The target was a Fur family transcriptional regulator from Bacteroidota.

Target sequence: MNAKDCCDILTQAGIRPTSTRILVYEAIAEEKNTFSLGDLEERLPSIDKSGLFRTLTLFHDHRLIHSVDDGSGSLKYCFCHNHGNCREEEEHCHFYCEECRKTYCLDQDLIPHVDLPEGFIPRKINYIVKGICANCAKRKHL

Starting minibinder sequence: NNLTIPYEIIYNPGLVTLGFEVDGKIVKVYGFRDLDKVDVFTPVKDKEDEDFEGLSSSNFTLKDPDKAYEEIEDRLEEVAKEAIKILRQ

This is the structural model for those sequences.
Amino acid sequence: MNAKDCCDILTQAGIRPTSTRILVYEAIAEEKNTFSLGDLEERLPSIDKSGLFRTLTLFHDHRLIHSVDDGSGSLKYCFCHNHGNCREEEEHCHFYCEECRKTYCLDQDLIPHVDLPEGFIPRKINYIVKGICANCAKRKHL
Amino acid sequence: NNLTIPYEIIYNPGLVTLGFEVDGKIVKVYGFRDLDKVDVFTPVKDKEDEDFEGLSSSNFTLKDPDKAYEEIEDRLEEVAKEAIKILRQ
Repeated sequence: MNAKDCCDILTQAGIRPTSTRILVYEAIAEEKNTFSLGDLEERLPSIDKSGLFRTLTLFHDHRLIHSVDDGSGSLKYCFCHNHGNCREEEEHCHFYCEECRKTYCLDQDLIPHVDLPEGFIPRKINYIVKGICANCAKRKHL
Repeated sequence: NNLTIPYEIIYNPGLVTLGFEVDGKIVKVYGFRDLDKVDVFTPVKDKEDEDFEGLSSSNFTLKDPDKAYEEIEDRLEEVAKEAIKILRQ
């Protein structure tokens, strides 16, 4: 995805495409799994933490990313490939690696169905598997 | 309970936001968590750059991760009190 495509997507989302916003969007659009503020700091050292935080908050408010509750106590985001419609992506399974602290999106897995008592109104489902990812297991000879 | 004006706290995983209104403007103080470390982003009165309202940052370490929301709430309320004083000058 090039800078012109990022500029067009941001404009369509109602976001003025500054150079900082284009750089951040370009970086997160390449992410297959979740990412954190720390991940972006390493990848975009020219942008300070406050600037990254402001940009991610803007993108979240315009539904270009959504937050992920992986139970780690760290803020993680997932990229919204539908460019402003995150509801379907918020309801898939995640895997949290306790070794590298990376959270993987398990896009192919369905959240198990749960029958609720009459009158219960579900609002959100979080389905998290915690353990050791394949890369970390291989590195540790497990 | 620690502020003299109404406020709301919004809890998201890894991010606690304290919102209030000063002179018709919505103001937010953010507590961004990474494990036992919390970065606090607070508005600055004199922002100059970027397309966003300026934010200053500070940080602290959680004493008890099992009570993270309580510790973050307390810190954000303290920071909000100072921000209100600065914004009302």

All structures and binding effects described here were predicted by a model, and none was measured experimentally.

## Candidate 1

The first candidate carried F32->I/R33->Q/E53->I. On the binder's second strand, F32 had rested against target L37 and L75, while R33 had hydrogen-bonded to the backbone of target G73. E53, on the fourth strand, had only grazed target R54.

Predicted binding was greatly improved, and this candidate became the parent sequence, the basis for further changes. I32 kept target L75 but exchanged L37 for F53. Q33 lost the bond to G73 yet retained a backbone pairing with L75, and I53 found no lasting partner. A smaller, branched residue may have fitted better between target F53 and L75, although this candidate could not separate the three effects.

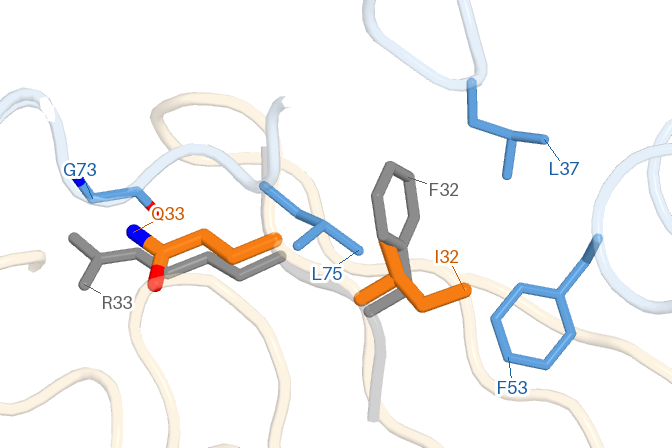
F32->I/R33->Q near target L37, F53, G73 and L75, with old side chains in gray, new ones in orange and target residues in blue. In every panel, a dashed line is a polar contact in that particular model; only those that persist from model to model count as bonds in the text.

## Candidate 2

Next came L15->V/F41->W/E48->D. Binder L15, on the first strand, had touched target L75, and F41, on the third, had lain among target L37, K49, S50 and F53. Loop residue E48 had made no consistent contact.

Computed binding went down sharply, and the parent sequence was kept. The binder could not be placed reliably, so no new contacts could be read. Tryptophan may have been too bulky for the space beside the target's helices, but the other changes could also have contributed.

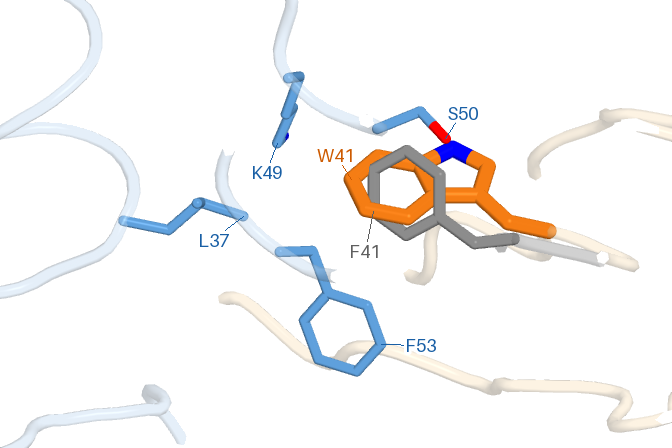
F41->W with target L37, K49, S50 and F53.

## Candidate 3

G14->Y altered a binder loop where glycine had only brushed target G73, S74 and L75.

The change was predicted to stabilize the complex and was carried forward. Y14 lay against target G71, G73, S74 and L75 and hydrogen-bonded to the backbone of S72 and G73. The binder also shifted, bringing its N12 into hydrogen bonds with target S67 and the backbone of V68. Glycine-rich loops leave their backbone accessible, which may have suited tyrosine here, though the gain could also have reflected the repositioning.

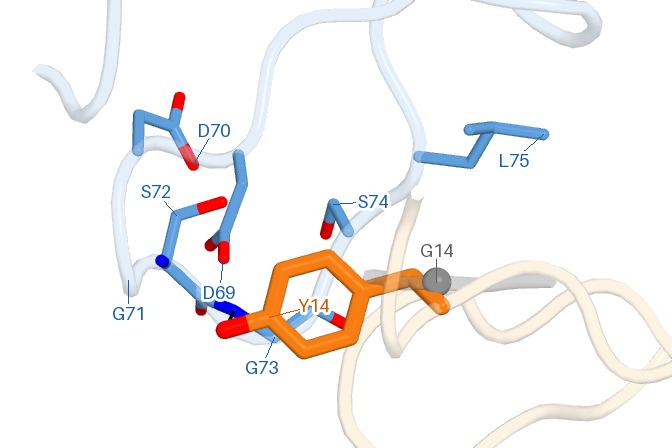
G14->Y beside the target segment from D69 to L75.

## Candidate 4

Y14->N replaced the binder tyrosine that had covered target G71, G73, S74 and L75.

Predicted binding was essentially unchanged, and the parent sequence retained Y14. N14 still touched G73, S74 and L75, but without hydrogen bonds to the target backbone. As the binder moved, its D49 and D51 formed salt bridges with target R21, and its F52 reached target L58. These contacts may have offset the loss, or the ring itself may have mattered little.

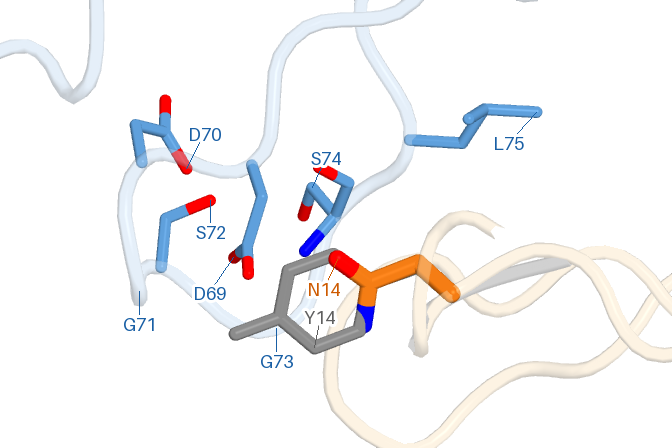
Y14->N alongside target residues D69 through L75.

## Candidate 5

On the binder's third strand, D39->E lengthened an acidic side chain that had formed a salt bridge with target K49.

The change was predicted to be harmless, with no clear gain, and was not adopted. E39 preserved both the packing and the salt bridge, probably because the flexible lysine could meet a carboxylate at either distance.

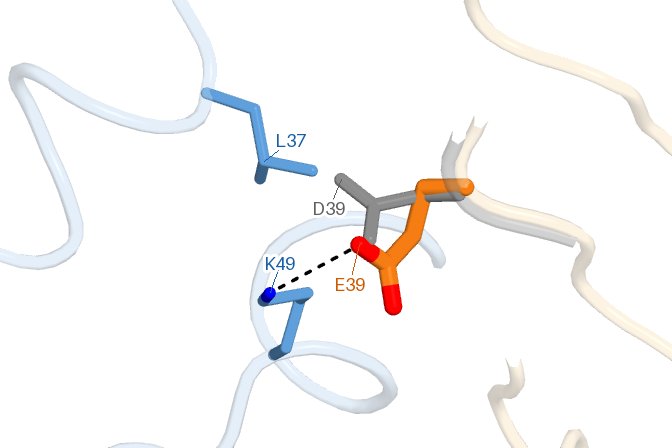
D39->E near target L37 and K49.

## Candidate 6

Y11->Q concerned a binder loop residue whose backbone had hydrogen-bonded to target K124.

Computed binding stayed about level, so Y11 remained. Q11 made the same bond, which presumably survived because a main-chain interaction requires no particular side chain.

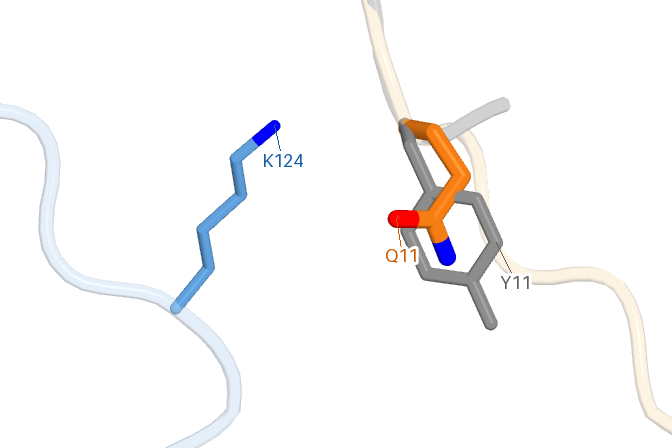
Y11->Q beside target K124.

## Candidate 7

L15->K introduced a charge on the binder's first strand, where leucine had contacted target F53 and L75.

This candidate was expected to be neither a stronger nor a weaker binder, and the parent sequence stood. K15 kept L75 but lost F53. The hydrocarbon portion of lysine may have supplied enough of leucine's nonpolar surface.

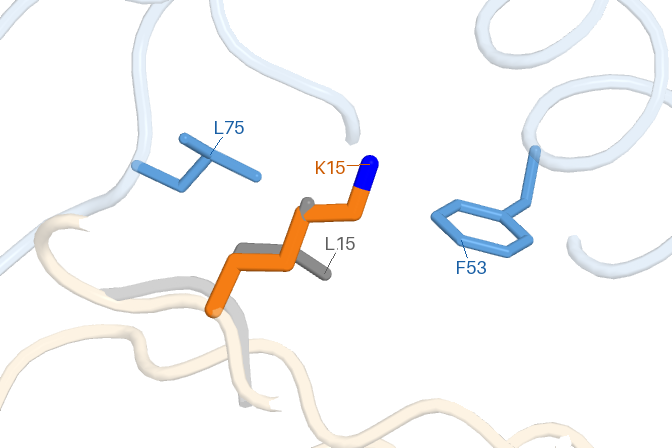
L15->K with target F53 and L75.

## Candidate 8

F52->I fell in a binder loop, at a phenylalanine that had no persistent target contact in the parent sequence.

Predicted binding was about the same, and F52 was retained. Isoleucine likewise stayed clear of the target, so there was probably little interaction to lose or gain.

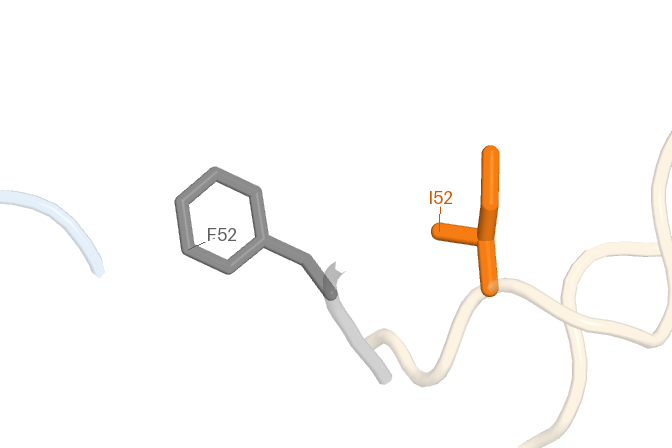
F52->I, with the old binder superimposed on the new pose and no target residue near enough to draw.

## Candidate 9

P43->N replaced a proline on the binder's third strand that had not steadily engaged the target.

Computed binding went up, and N43 entered the parent sequence. It lay against target R54 and hydrogen-bonded to it, while binder D51 gained salt bridges with target R16 and R21. In exchange, binder Q33 lost contact with target G73, and binder L55 with target S50 and F53. Proline restricts the backbone and lacks an amide hydrogen, so its removal may have let the strand settle toward R54.

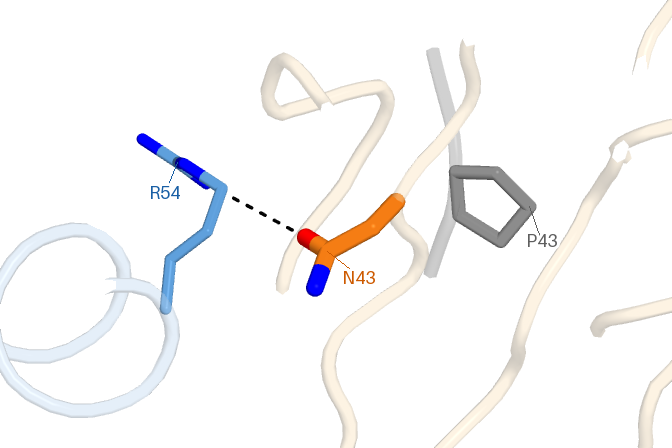
P43->N next to target R54.

## Candidate 10

I53->E restored the starting residue on the binder's fourth strand, where isoleucine had only skimmed target R54.

The reversal was predicted to be harmless but brought no advantage, so I53 stayed. Despite its complementary charge, E53 remained at the fringe of R54. This position therefore seemed an unlikely source of the first candidate's gain.

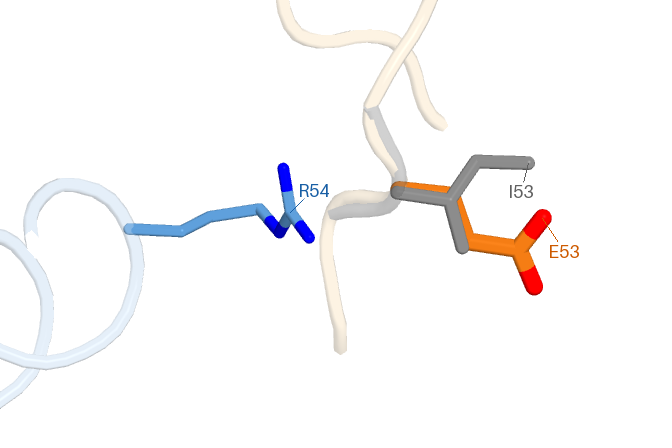
I53->E near target R54.

## Candidate 11

This candidate combined Y11->A/N12->K/I32->V. Binder Y11 had leaned on target K124, and N12 had touched target L75 and hydrogen-bonded to S67 and the V68 backbone. Binder I32 had sat against target F53 and L75.

Computed binding hardly moved, and none of the changes was kept. A11 lost K124, and K12 merely grazed target H60. V32 held both hydrophobic partners, while binder L35 gained packing against target G73. The lost loop contacts were apparently dispensable, and valine seemed an adequate substitute for isoleucine.

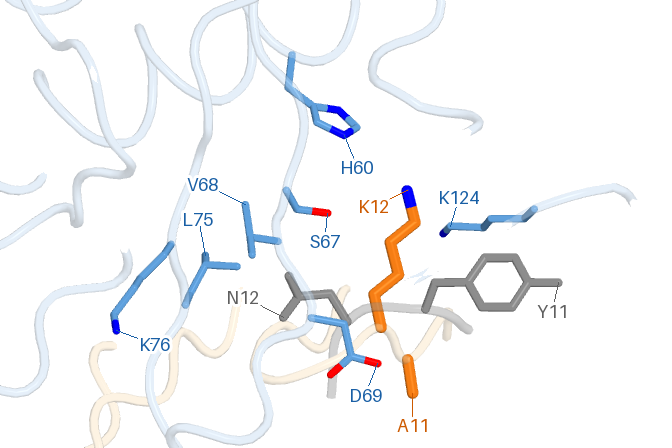
Y11->A/N12->K among target residues including H60, S67, V68, L75 and K124.

## Candidate 12

Q33->M/D51->E/F52->D involved the binder's second strand and a loop. Q33 had paired with target L75 through the backbone, D51 had formed salt bridges with target R16 and R21, and F52 had scarcely reached target R54.

Predicted binding was effectively unchanged, leaving the parent sequence in place. Each replacement reproduced its predecessor's contacts, and binder L35 additionally rested on target G73. Preserving the backbone pairing and the negative charge at position 51 plausibly explained the tolerance.

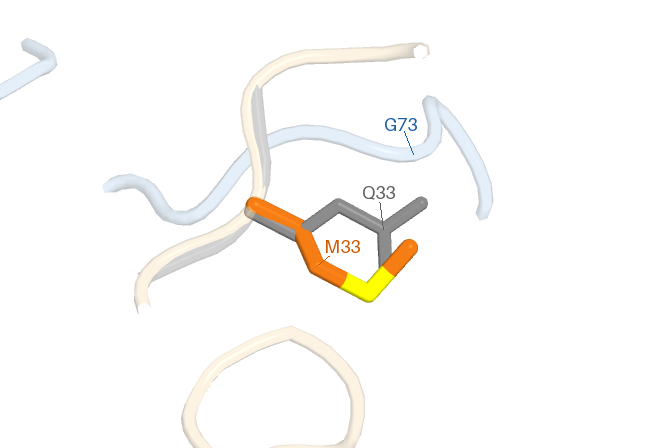
Q33->M beside target G73.

## Candidate 13

Y14->N/I32->V/N43->L altered three binder sites. Y14 had covered the target loop around G73, I32 had contacted target F53 and L75, and N43 had hydrogen-bonded to target R54.

The combination was predicted neither to stabilize nor to destabilize the complex appreciably, and was set aside. N14 stayed on the loop, bonding to the target S74 backbone, and V32 kept both partners. The binder shifted, and its N12 released target S67 and V68. L43 touched R54 without a hydrogen bond, suggesting that packing or the absence of proline mattered more than the asparagine amide.

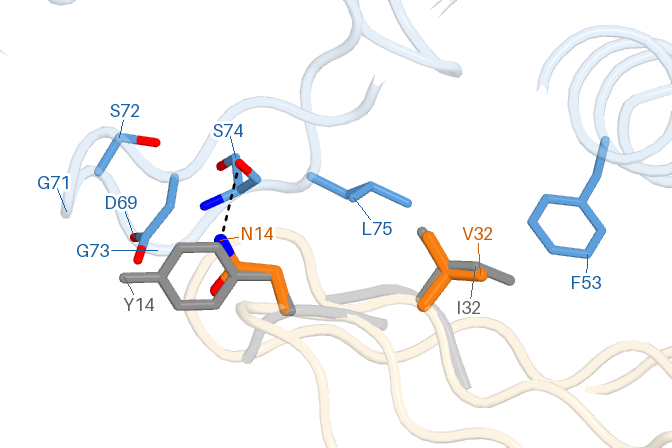
Y14->N/I32->V with target F53, D69 and G71 through L75.

## Candidate 14

Q33->R returned arginine to the binder's second strand, where glutamine had made a backbone hydrogen bond with target L75.

Computed binding held steady, and Q33 was retained. R33 kept that bond and added contact with target G73. With reversals at 33 and 53 each neutral, F32->I became the likeliest source of the first gain, although it was never tested alone.

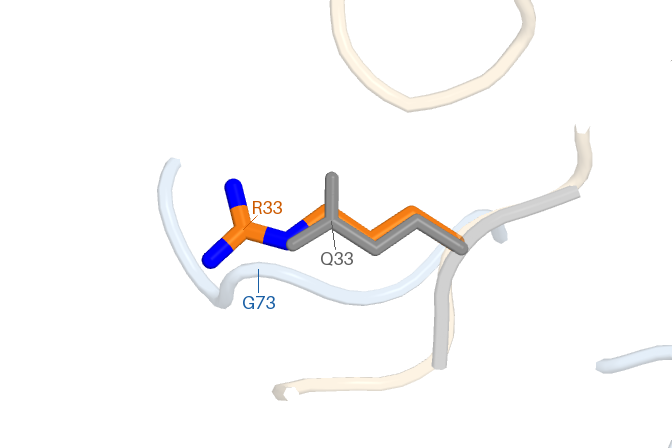
Q33->R next to target G73.

## Candidate 15

Y14->G removed the binder side chain that had spanned target G71, G73, S74 and L75 and bonded to the G73 backbone.

The removal was predicted to be harmless, though the parent sequence kept tyrosine. Glycine made only glancing contact, and in the shifted complex binder N12 lost target S67 and V68, while binder Q33 regained target G73. The contacts did not explain why tyrosine had helped earlier yet was now dispensable. Its value may have depended on position 43, which had changed in the interim.

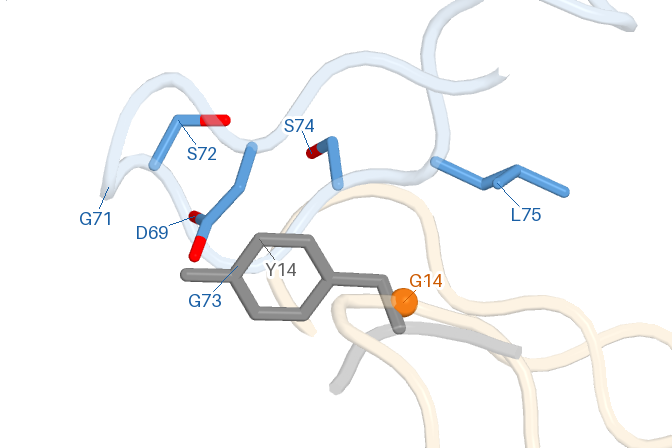
Y14->G near target D69 and G71 through L75.

## Candidate 16

N12->R placed a long, basic residue in the binder loop, where asparagine had engaged target S67, V68 and L75.

Predicted binding was largely unchanged, and the change was not carried forward. R12 gave up those contacts and only brushed target H60, while binder L35 settled against target G73. The asparagine's hydrogen bonds may have offered little net benefit, as is common where water can provide similar partners.

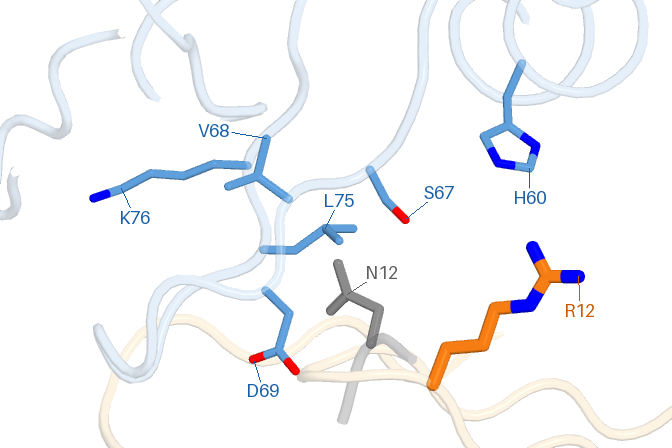
N12->R with target H60, S67, V68, D69, L75 and K76.

## Candidate 17

L15->H put a polar ring on the binder's first strand, in place of the leucine adjoining target F53 and L75.

The candidate was expected to bind about as well as the parent sequence, which was retained. Like lysine before it, H15 contacted only L75, suggesting that this position did not need to reach F53. Binder N12 also lost its bonds to target S67 and V68, and binder L35 gained packing with target G73.

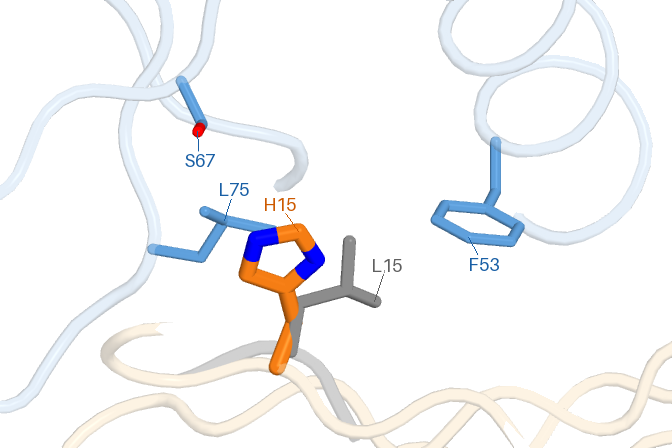
L15->H near target F53, S67 and L75.

## Candidate 18

N12->E introduced an acid at the binder loop position that had hydrogen-bonded to target S67 and V68 and touched L75.

Computed binding showed no clear movement, so N12 stayed. E12 had no stable partner, and binder L35 lost its backbone bond to target S74 while gaining packing against G73. Tolerance of either charge suggested that position 12 contributed little.

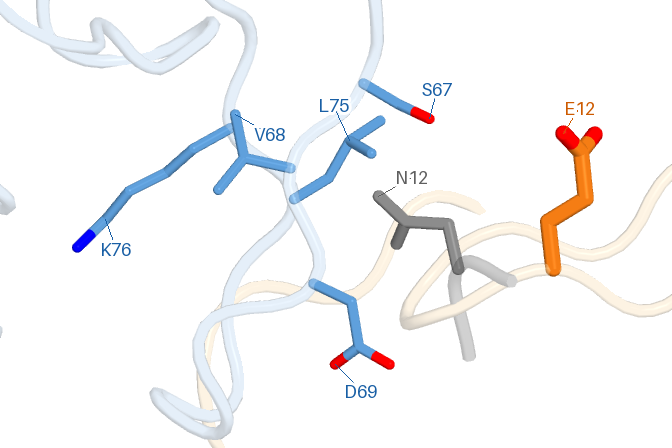
N12->E beside target S67, V68, D69, L75 and K76.

## Candidate 19

This candidate carried Y14->Q/D34->L/E50->K. Binder Y14 had lain along the target loop around G73, and D34, on the second strand, had hydrogen-bonded to target S74. Binder loop residue E50 had lightly touched target G14 and R16.

The changes were predicted to destabilize the complex severely and were discarded. No dependable bound arrangement emerged. Because position 14 had tolerated asparagine and glycine, the other changes were the likelier causes. A leucine side chain could not hydrogen-bond to S74, and lysine might have been repelled by R16, but neither effect was isolated.

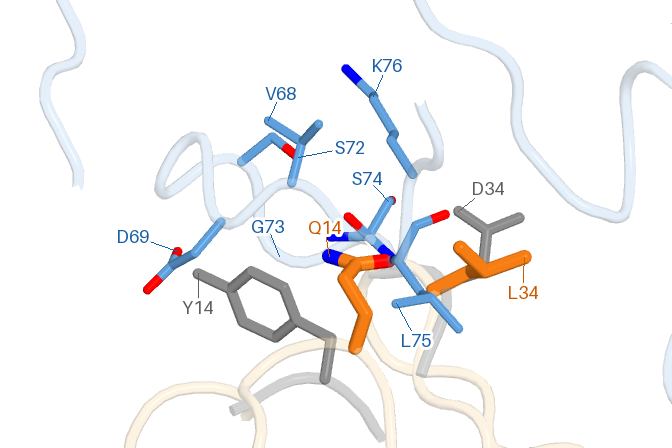
Y14->Q/D34->L, with the variant superimposed on the parent sequence's pose, near target V68, D69 and S72 through K76.

## The resulting design and the target's preferences

Candidate 9 was the best design overall. It carried G14->Y/F32->I/R33->Q/P43->N/E53->I, had a confidently modelled interface, and was expected to be a far stronger binder than the starting sequence.

Final sequence: NNLTIPYEIIYNPYLVTLGFEVDGKIVKVYGIQDLDKVDVFTNVKDKEDEDFIGLSSSNFTLKDPDKAYEEIEDRLEEVAKEAIKILRQ

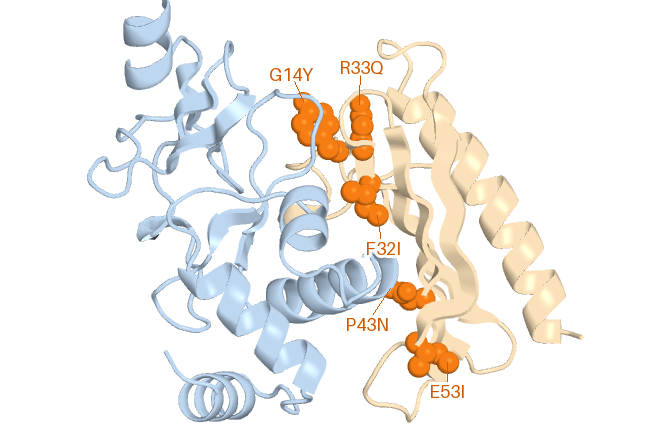
The whole final complex, with the target in pale blue, the binder in pale orange and side chains that differ from the start as orange spheres.

The predictions favored hydrophobic coverage of target F53 and L75, supplied jointly by binder L15, Y30, I32 and F41. Position 32 appeared to suit a compact, branched residue, isoleucine or valine, whereas position 15 also accepted lysine and histidine. Beside this patch, binder positions 33 to 35 held the target loop from G73 to L75 through backbone hydrogen bonds and the bond from D34 to S74, with the side chain at 33 free to vary.

At binder position 43, the predictions preferred asparagine to proline, with leucine also able to reach target R54. Either acid at 51 paired with target R16 and R21, as did either acid at 39 with target K49. Tyrosine at binder position 14 helped in one background only, while 11, 12, 52 and 53 were permissive.

The combinations to avoid were L15->V/F41->W/E48->D and Y14->Q/D34->L/E50->K. Although no single change could be blamed, the cautious reading of the predictions was to keep phenylalanine at 41, preserve a hydrogen-bonding side chain at 34, and avoid positive charge near target R16.